A surface that mixes carboxylates with exposed nonpolar side chains poses a chemical problem: a binder must cover the greasy parts without leaving charges stranded away from water. Here that surface belonged to a low molecular weight phosphatase family protein from Thermoplasmata, and the binder was a 75-residue miniprotein.

Target sequence: MCSVYFVCHGNTCRSPMAAEIFRQIAKANGADGVSIGSFGTEPCYPDNPNMKESREAAVTEIMGGLIELYRHRPKGIEGVDLKSEDLLVILNPGDMPALKEQIAETETMPRLIVWDIEDPFLEPLEKYIDSARAIKSAIERDLHLLLGD

Starting binder: NNSKRKLKRYLVSILNEDGEVVLSQKISARTEEQALEKGLNSRPTQILMPGQPFTATVQYLSKEAMKELEEEGKI

Predicted structure:
Amino acid sequence: MCSVYFVCHGNTCRSPMAAEIFRQIAKANGADGVSIGSFGTEPCYPDNPNMKESREAAVTEIMGGLIELYRHRPKGIEGVDLKSEDLLVILNPGDMPALKEQIAETETMPRLIVWDIEDPFLEPLEKYIDSARAIKSAIERDLHLLLGD
Amino acid sequence: NNSKRKLKRYLVSILNEDGEVVLSQKISARTEEQALEKGLNSRPTQILMPGQPFTATVQYLSKEAMKELEEEGKI
């Protein structure tokens, strides 16, 4: 079974939103068995209440509700059981060098695709919504890759 | 040879004037000094008001330390 992980820097904003949006799209496409997660190259703590509220509001605006996002806690690569058959979606090219170093320590060879989603960190809700919208569009564009078609 | 030093995890924490942790970040680095530099040049310091004084600490994250911090809800 292949897992899809969305990866950003802190695992507080973009990647948890991406995991939630893809989870809902996958469910709507009858792909309930897809293993979906997220992590950060350098996760941040605590999960700041303003950022949590903003990411949840942004995904709710775009998708109409939440399945798992309200339970999200930031984690790094050590918090997932990464396998070579897994797919990593890097949301910002700038995180690639750190991610590649971390993958090398796992001795796995997962597939990588790279997006470029603007970081809403410390920005107003409008910027979180912009990022969530861009994420949804990227998921729809690459859906065949994410679902393993 | 720094390219062959093992990549480790450190927790870099930013503390306000009252000694309260305002943000922590797990940082991958090969030395404690590298971890501190990465943490200080990262986004956590941006959560403070401009010019606000702060202290930074660095903690190596052994498997035991990481487990303990997770159980306490700190990471």
């Amino acid at each position: 079974m292949c897992s899809v992980y969305f990866v950003c820097h802190g695992n507080t904003c973009r990647s948890p939103m991406a995991a939630e949006i893809f989870r809902q799209i996958a469910k709507a496409n009858g792909a309930d068995g897809v293993s979906i997660g997220s992590f950060g190259t350098e996760p941040c703590y605590p999960d700041n209440p303003n950022m949590k509220e903003s990411r949840e509001a942004a995904v709710t605006e775009i998708m109409g509700g939440l399945i798992e996002l309200y339970r999200h806690r930031p984690k790094g690569i050590e918090g997932v059981d990464l396998k070579s058959e897994d797919l990593l979606v890097i949301l910002n090219p700038g995180d690639m060098p750190a991610l590649k170093e971390q993958i090398a320590e796992t001795e796995t060879m997962p597939r990588l695709i790279v997006w470029d989603i603007e970081d809403p960190f410390l920005e107003p809700l409008e910027k979180y919504i912009d990022s969530a919208r861009a994420i949804k569009s990227a998921i729809e564009r690459d859906l065949h890759l994410l679902l393993g078609d | 040879n720094n390219s062959k030093r093992k990549l480790k995890r450190y927790l870099v924490s930013i503390l306000n004037e009252d000694g309260e942790v305002v943000l922590s970040q797990k940082i991958s680095a090969r030395t404690e000094e590298q971890a501190l530099e990465k943490g200080l040049n990262s986004r956590p310091t941006q959560i403070l008001m401009p010019g606000q004084p702060f202290t930074a600490t660095v903690q190596y994250l052994s498997k035991e330390a990481m487990k303990e911090l997770e159980e306490e809800g700190k990471i």

Every structure and change in binding described here was a computational prediction, not an observation. Each trial mutated the binder's best version so far, the parent sequence, and was ranked against it.

Trial 1 made L7E in a binder loop, where the leucine packed against the target's Glu101, Gln102 and Glu105. The variant ranked far lower and had no reliable pose. A carboxylate between two glutamates was probably repelled.

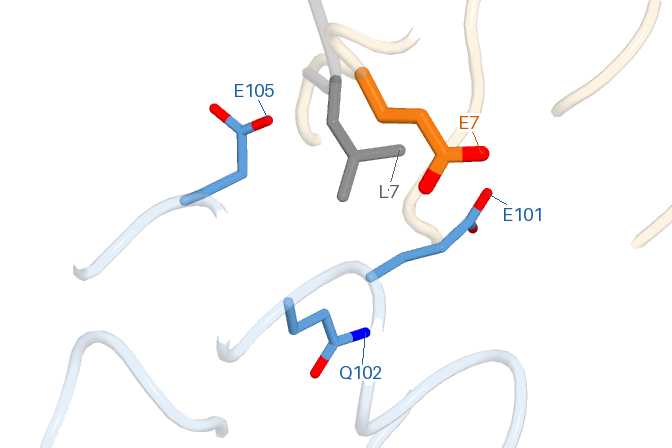
L7E overlaid on the parent's pose near the target's Glu101, Gln102 and Glu105, with the old side chain gray, the new one orange and target residues blue. In every panel, a dashed line is a polar contact in that particular model; the description keeps to bonds found in a majority of the models.

Trial 2 combined K6I/R9F/S28E. Binder Lys6 had no steady contact, Arg9 bonded to the target's Thr41 backbone and Glu78, and Ser28 hydrogen-bonded to its Gln102. This ranked far lower, with no trustworthy placement. Removing two cations and adding an anion plausibly suited the acidic surface poorly, though no mutation was isolated.

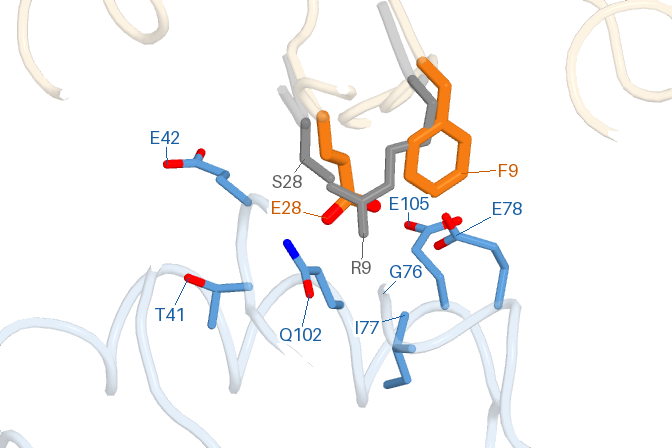
R9F and S28E overlaid on the parent's pose near the target's Thr41, Glu78 and Gln102.

In trial 3, R43Y replaced a second-helix arginine that lay against the target's Phe121 and formed a salt bridge with its Asp119. The ranking was essentially unchanged. Tyrosine kept the Phe121 contact and binder Ile47 gained packing nearby, perhaps offsetting the lost bridge and binder Gln25's lost hydrogen bonds.

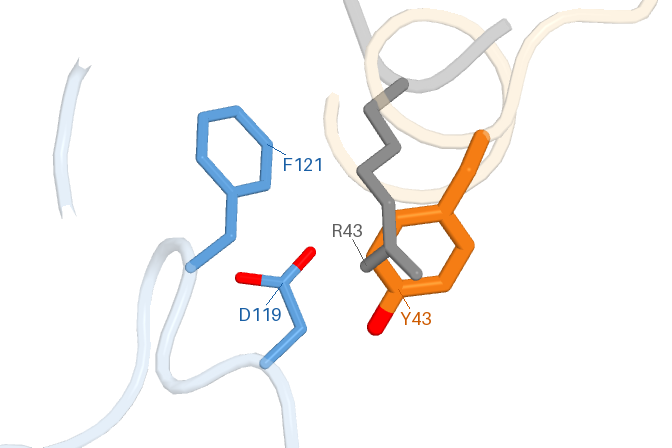
R43Y beside the target's Asp119 and Phe121.

Trial 4, V22L/S42L/G73Y, enlarged three residues that only grazed the target's Pro46, His9 and Arg73, respectively. It ranked far lower, and no dependable complex emerged. Crowding or a disturbed fold was possible, but the contacts did not say.

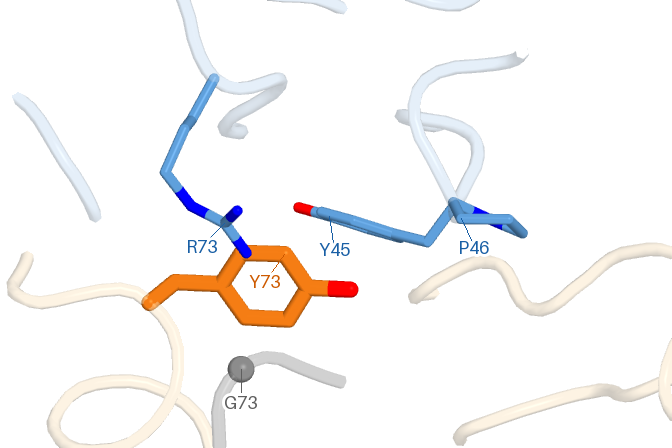
G73Y overlaid on the parent's pose near the target's Tyr45, Pro46 and Arg73.

Trial 5 tried R43H/I47F/I75L. Besides binder Arg43, this changed Ile47, which brushed the target's Asn48 and Leu122, and Ile75, which contacted its Tyr45 and Arg73. The rank held level. Histidine made little contact, phenylalanine covered the target's Phe121 and Leu122, and leucine preserved the old interactions. Gains and losses may have cancelled.

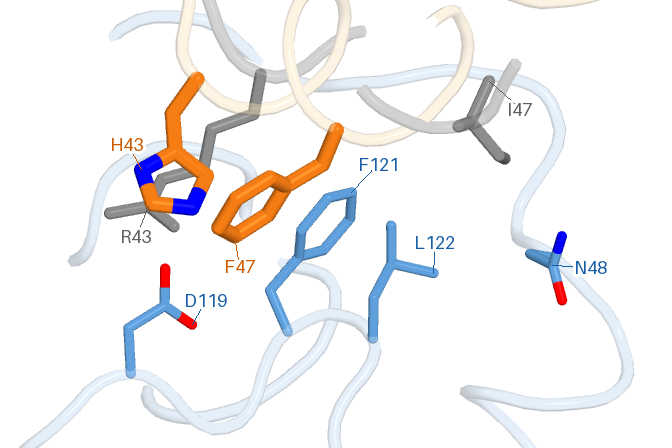
R43H and I47F near the target's Asp119, Phe121 and Leu122.

Trial 6 introduced R9Q/L23F/Q25A. Binder Arg9 bridged to the target's Glu78, while on the second strand Leu23 skimmed its Cys44 to Pro46 and Gln25 hydrogen-bonded to its His9 and Glu42 backbone. The combination ranked far lower, without a credible pose. Losing Arg9's charge was one suspect among several.

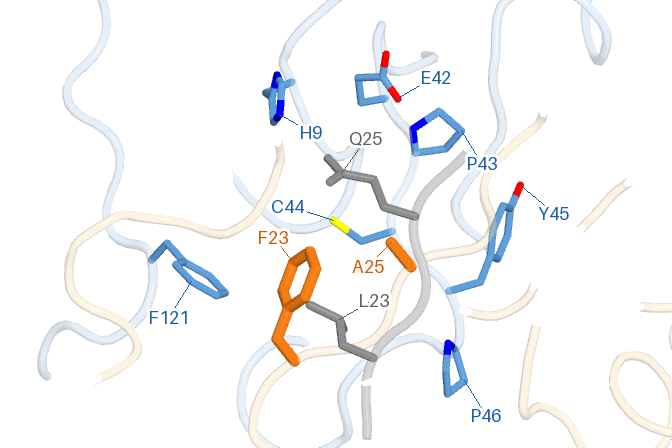
Q25A and L23F near the target's His9, Glu42, Cys44 and Pro46.

Trial 7, L7D/S24F/Q25E, revisited binder Leu7 and Gln25 and changed Ser24, whose backbone paired with the target's Tyr45. It too ranked far lower and could not be placed reliably. The aspartate echoed trial 1, although either other mutation could have contributed.

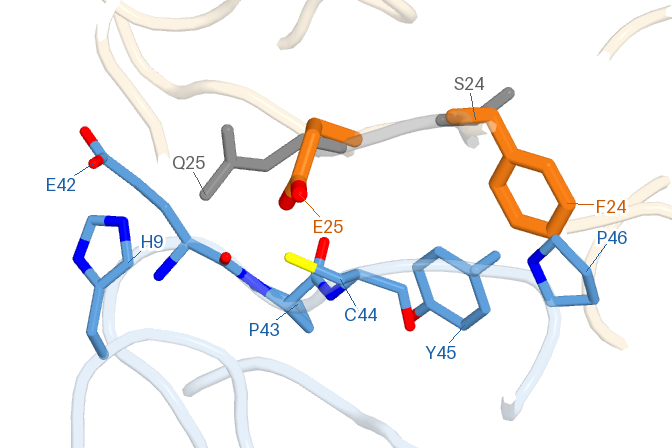
Q25E and S24F overlaid on the parent's pose near the target's His9, Glu42 and Tyr45.

In trial 8, K38E reversed a first-helix charge that only just reached the target's Glu42. The result ranked far lower, with its pose uncertain. Charges interact at a distance, so even this marginal position could have brought repulsion.

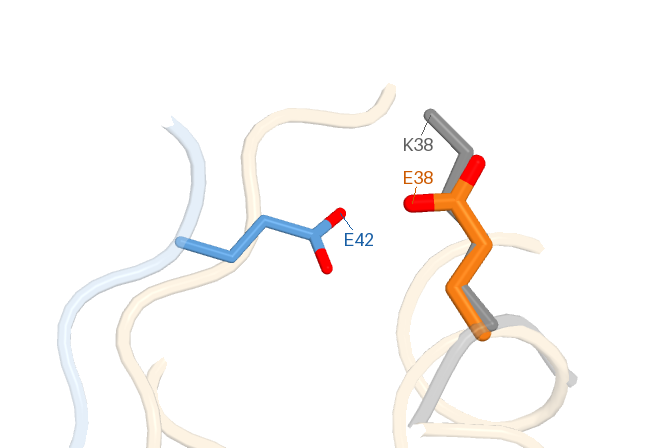
K38E near the target's Glu42.

Trial 9, R43A, truncated the arginine resting on the target's Asp119 and Phe121. This ranked lower. Alanine made no steady contact, and new packing on the target's Leu122 by neighbouring residues apparently fell short. Since tyrosine had been tolerated, size may have mattered more than charge.

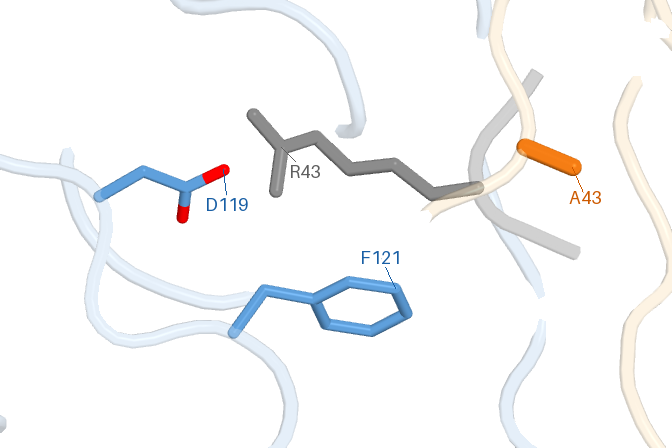
R43A near the target's Asp119 and Phe121.

Trial 10 made M66Q in the third helix, where methionine leaned on the target's Glu78. The ranking hardly moved. Glutamine made only glancing contact, suggesting that this packing contributed little.

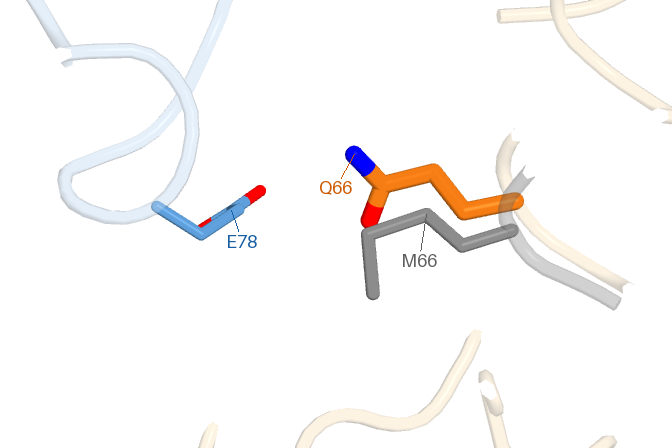
M66Q near the target's Glu78.

Trial 11, Q25R, replaced the glutamine touching the target's His9, Glu42 and Cys44. It ranked lower. Arginine kept the His9 and Cys44 contacts and added a salt bridge to Glu42, so the contacts did not explain the decline.

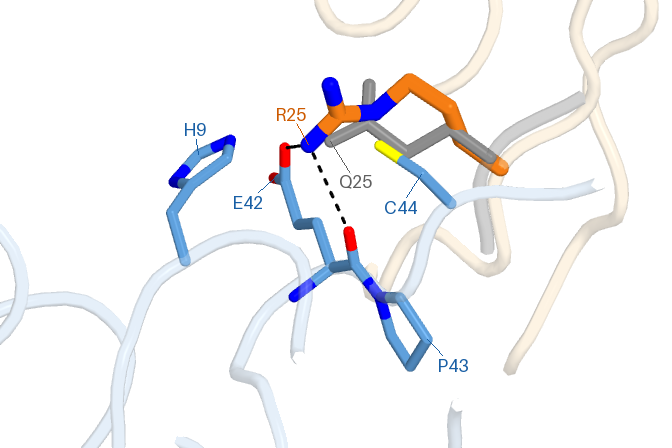
Q25R among the target's His9, Glu42 and Cys44.

In trial 12, K26Y changed a second-strand lysine that paired backbones with the target's Pro43, packed on Pro43 and Tyr45, and bridged to Glu78. The design ranked far lower and lacked a convincing pose. A rigid, neutral ring presumably could replace neither the flexible chain nor its charge.

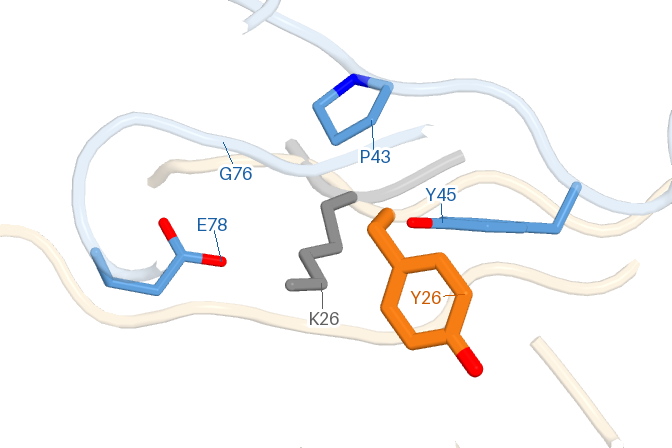
K26Y near the target's Pro43, Tyr45 and Glu78.

Trial 13 put K26E at the same lysine, with its bridge to the target's Glu78. This ranked lower, though less drastically. Glutamate retained the backbone pairing and hydrogen-bonded to the target's Tyr45, but sat close to Glu78. It probably fitted the space while carrying an unfavorable charge.

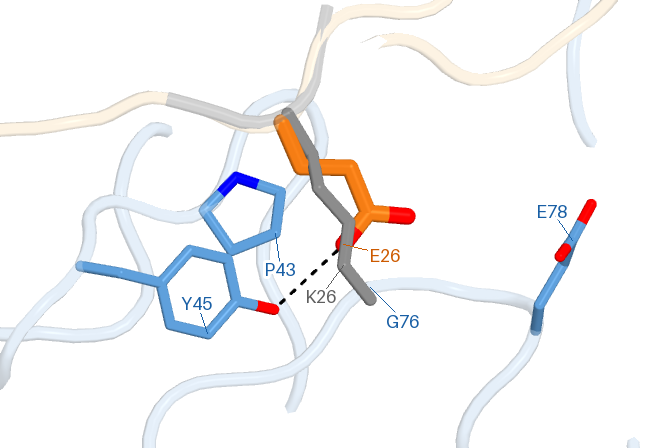
K26E near the target's Pro43, Tyr45 and Glu78.

Trial 14 tested I47F alone, at the isoleucine brushing the target's Asn48 and Leu122. It ranked about level with the parent sequence. The ring packed on the target's Phe121 and Leu122, while binder Gln25 lost its hydrogen bonds, possibly an even trade.

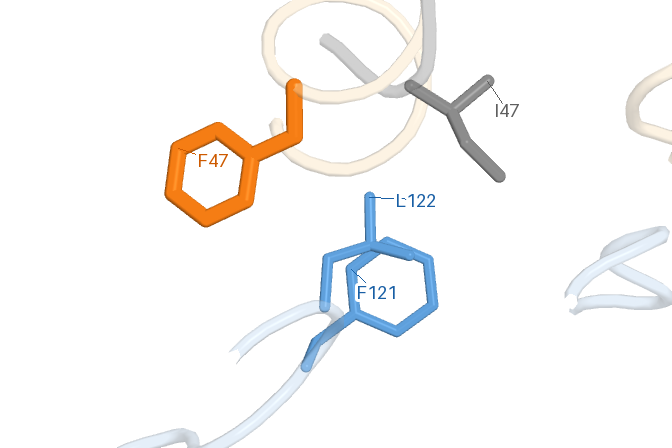
I47F near the target's Phe121 and Leu122, with the old binder overlaid on the new pose.

Trial 15 made L48M at a second-helix leucine with no steady target contact. The variant ranked higher and became the parent sequence. Methionine reached the target's Phe121 and Leu122, binder Ile47 joined it, and binder Leu23 settled on the target's Cys44. Gln25 again lost its hydrogen bonds, but the longer, flexible side chain likely covered enough nonpolar surface to outweigh that.

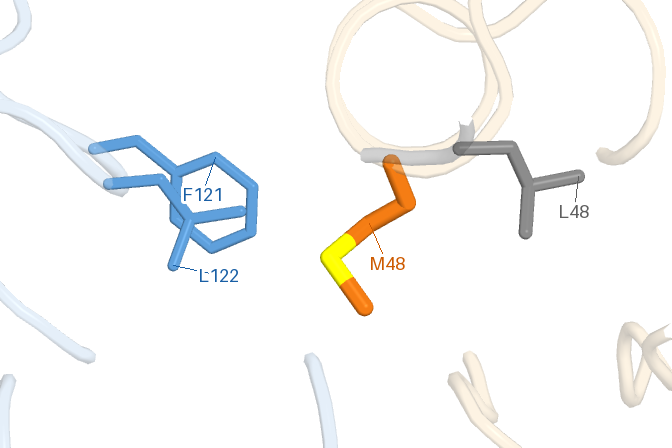
L48M near the target's Phe121 and Leu122, with the old binder overlaid on the new pose.

Trial 16 added N41G/I47K/P50K. Binder Asn41 and Pro50 had no steady contacts, while Ile47 now packed on the target's Phe121 and Leu122. This ranked far higher, and all three mutations entered the parent sequence. Lysine at 47 packed on Phe121, hydrogen-bonded to its backbone and formed a salt bridge with the target's Glu123. A hydrocarbon chain with a charged tip plausibly suited that mixed patch. The other two residues still made no steady contact, but could have helped through backbone shape or overall charge, so the credit could not be divided.

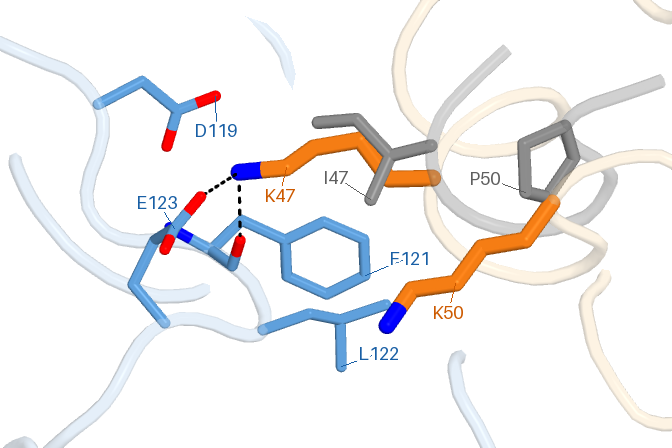
I47K and P50K near the target's Phe121, Leu122 and Glu123.

In trial 17, L23T replaced the second-strand leucine, by now resting on the target's Pro46. It ranked far lower. Threonine hydrogen-bonded to the target's Tyr45 backbone, which apparently did not repay the lost nonpolar packing.

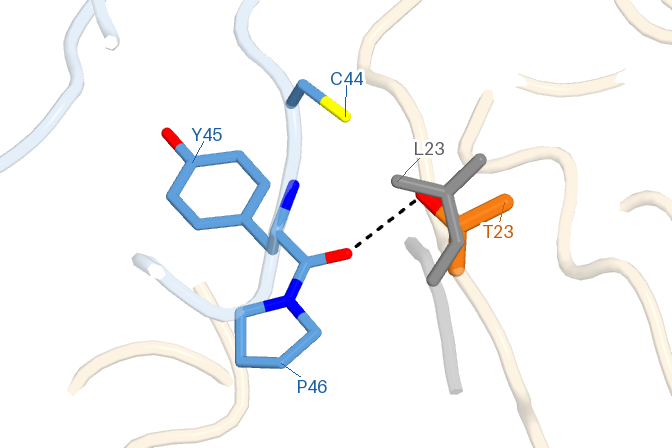
L23T beside the target's Cys44, Tyr45 and Pro46.

Trial 18, L23Q, changed that same leucine on the target's Pro46. Again the design ranked far lower. Glutamine only skimmed the target's Tyr45, Pro46 and Phe121, suggesting that length without hydrophobicity was insufficient.

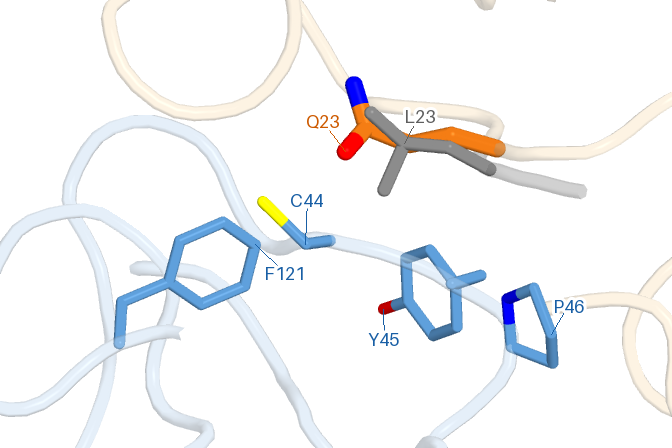
L23Q near the target's Tyr45, Pro46 and Phe121.

Trial 19 combined L23V/I27V/K47R, at residues touching the target's Pro46, its Glu42, and its Phe121 and Glu123, respectively. The variant ranked lower. Binder Val27 kept its contact, and Arg47 kept the salt bridge while also reaching the target's Leu122, but Val23 scarcely met Pro46. That shortening was the likeliest cause, though it was not isolated.

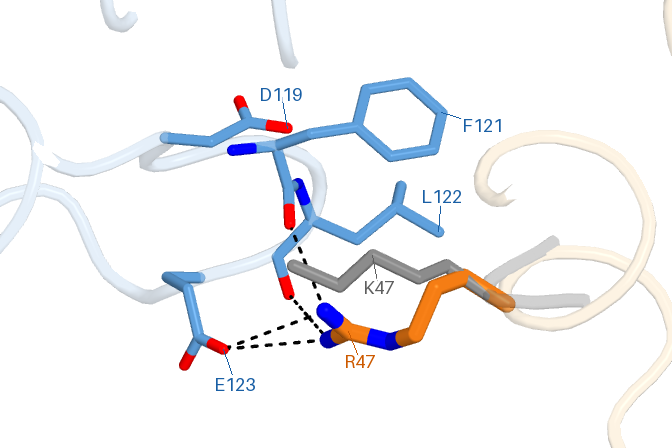
K47R near the target's Phe121, Leu122 and Glu123.

The best design came from trial 16, carried N41G/I47K/L48M/P50K, and ranked far higher than the start, with a confidently predicted interface.

Final binder: NNSKRKLKRYLVSILNEDGEVVLSQKISARTEEQALEKGLGSRPTQKMMKGQPFTATVQYLSKEAMKELEEEGKI

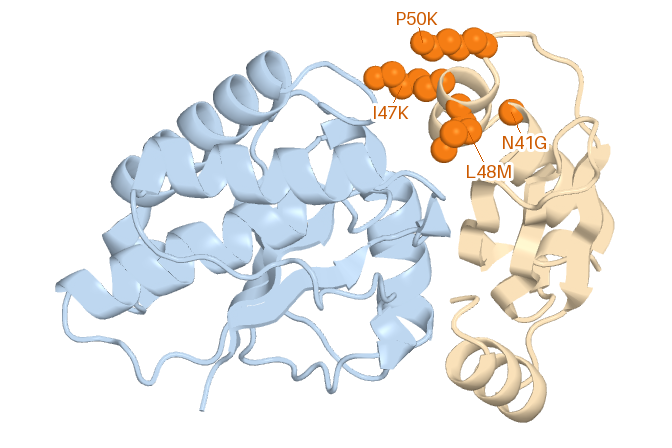
The final complex, with the target pale blue, the binder pale orange and side chains that differ from the start as orange spheres.

The predictions favored a binder whose second strand paired its backbone, through Val22, Ser24 and Lys26, with the target's Asp47, Tyr45 and Pro43. Around that strand they favored nonpolar side chains with enough reach: binder Leu23 on the target's Pro46, Met48 on its Pro46 and Leu122, and Leu7 against its Glu101, Gln102 and Glu105.

Positive charges faced the target's acids, with binder Lys26 and Arg9 at Glu78, Lys38 at Glu42, Arg30 at Glu101 and Lys47 at Glu123, although only Lys26 and Lys38 were replaced singly. Binder position 43 accepted arginine or tyrosine, and position 66 tolerated glutamine. The predictions disfavored acids at binder positions 7, 26 and 38, tyrosine at 26, polar residues at 23, alanine at 43, and arginine at 25, where an extra salt bridge came with a lower rank.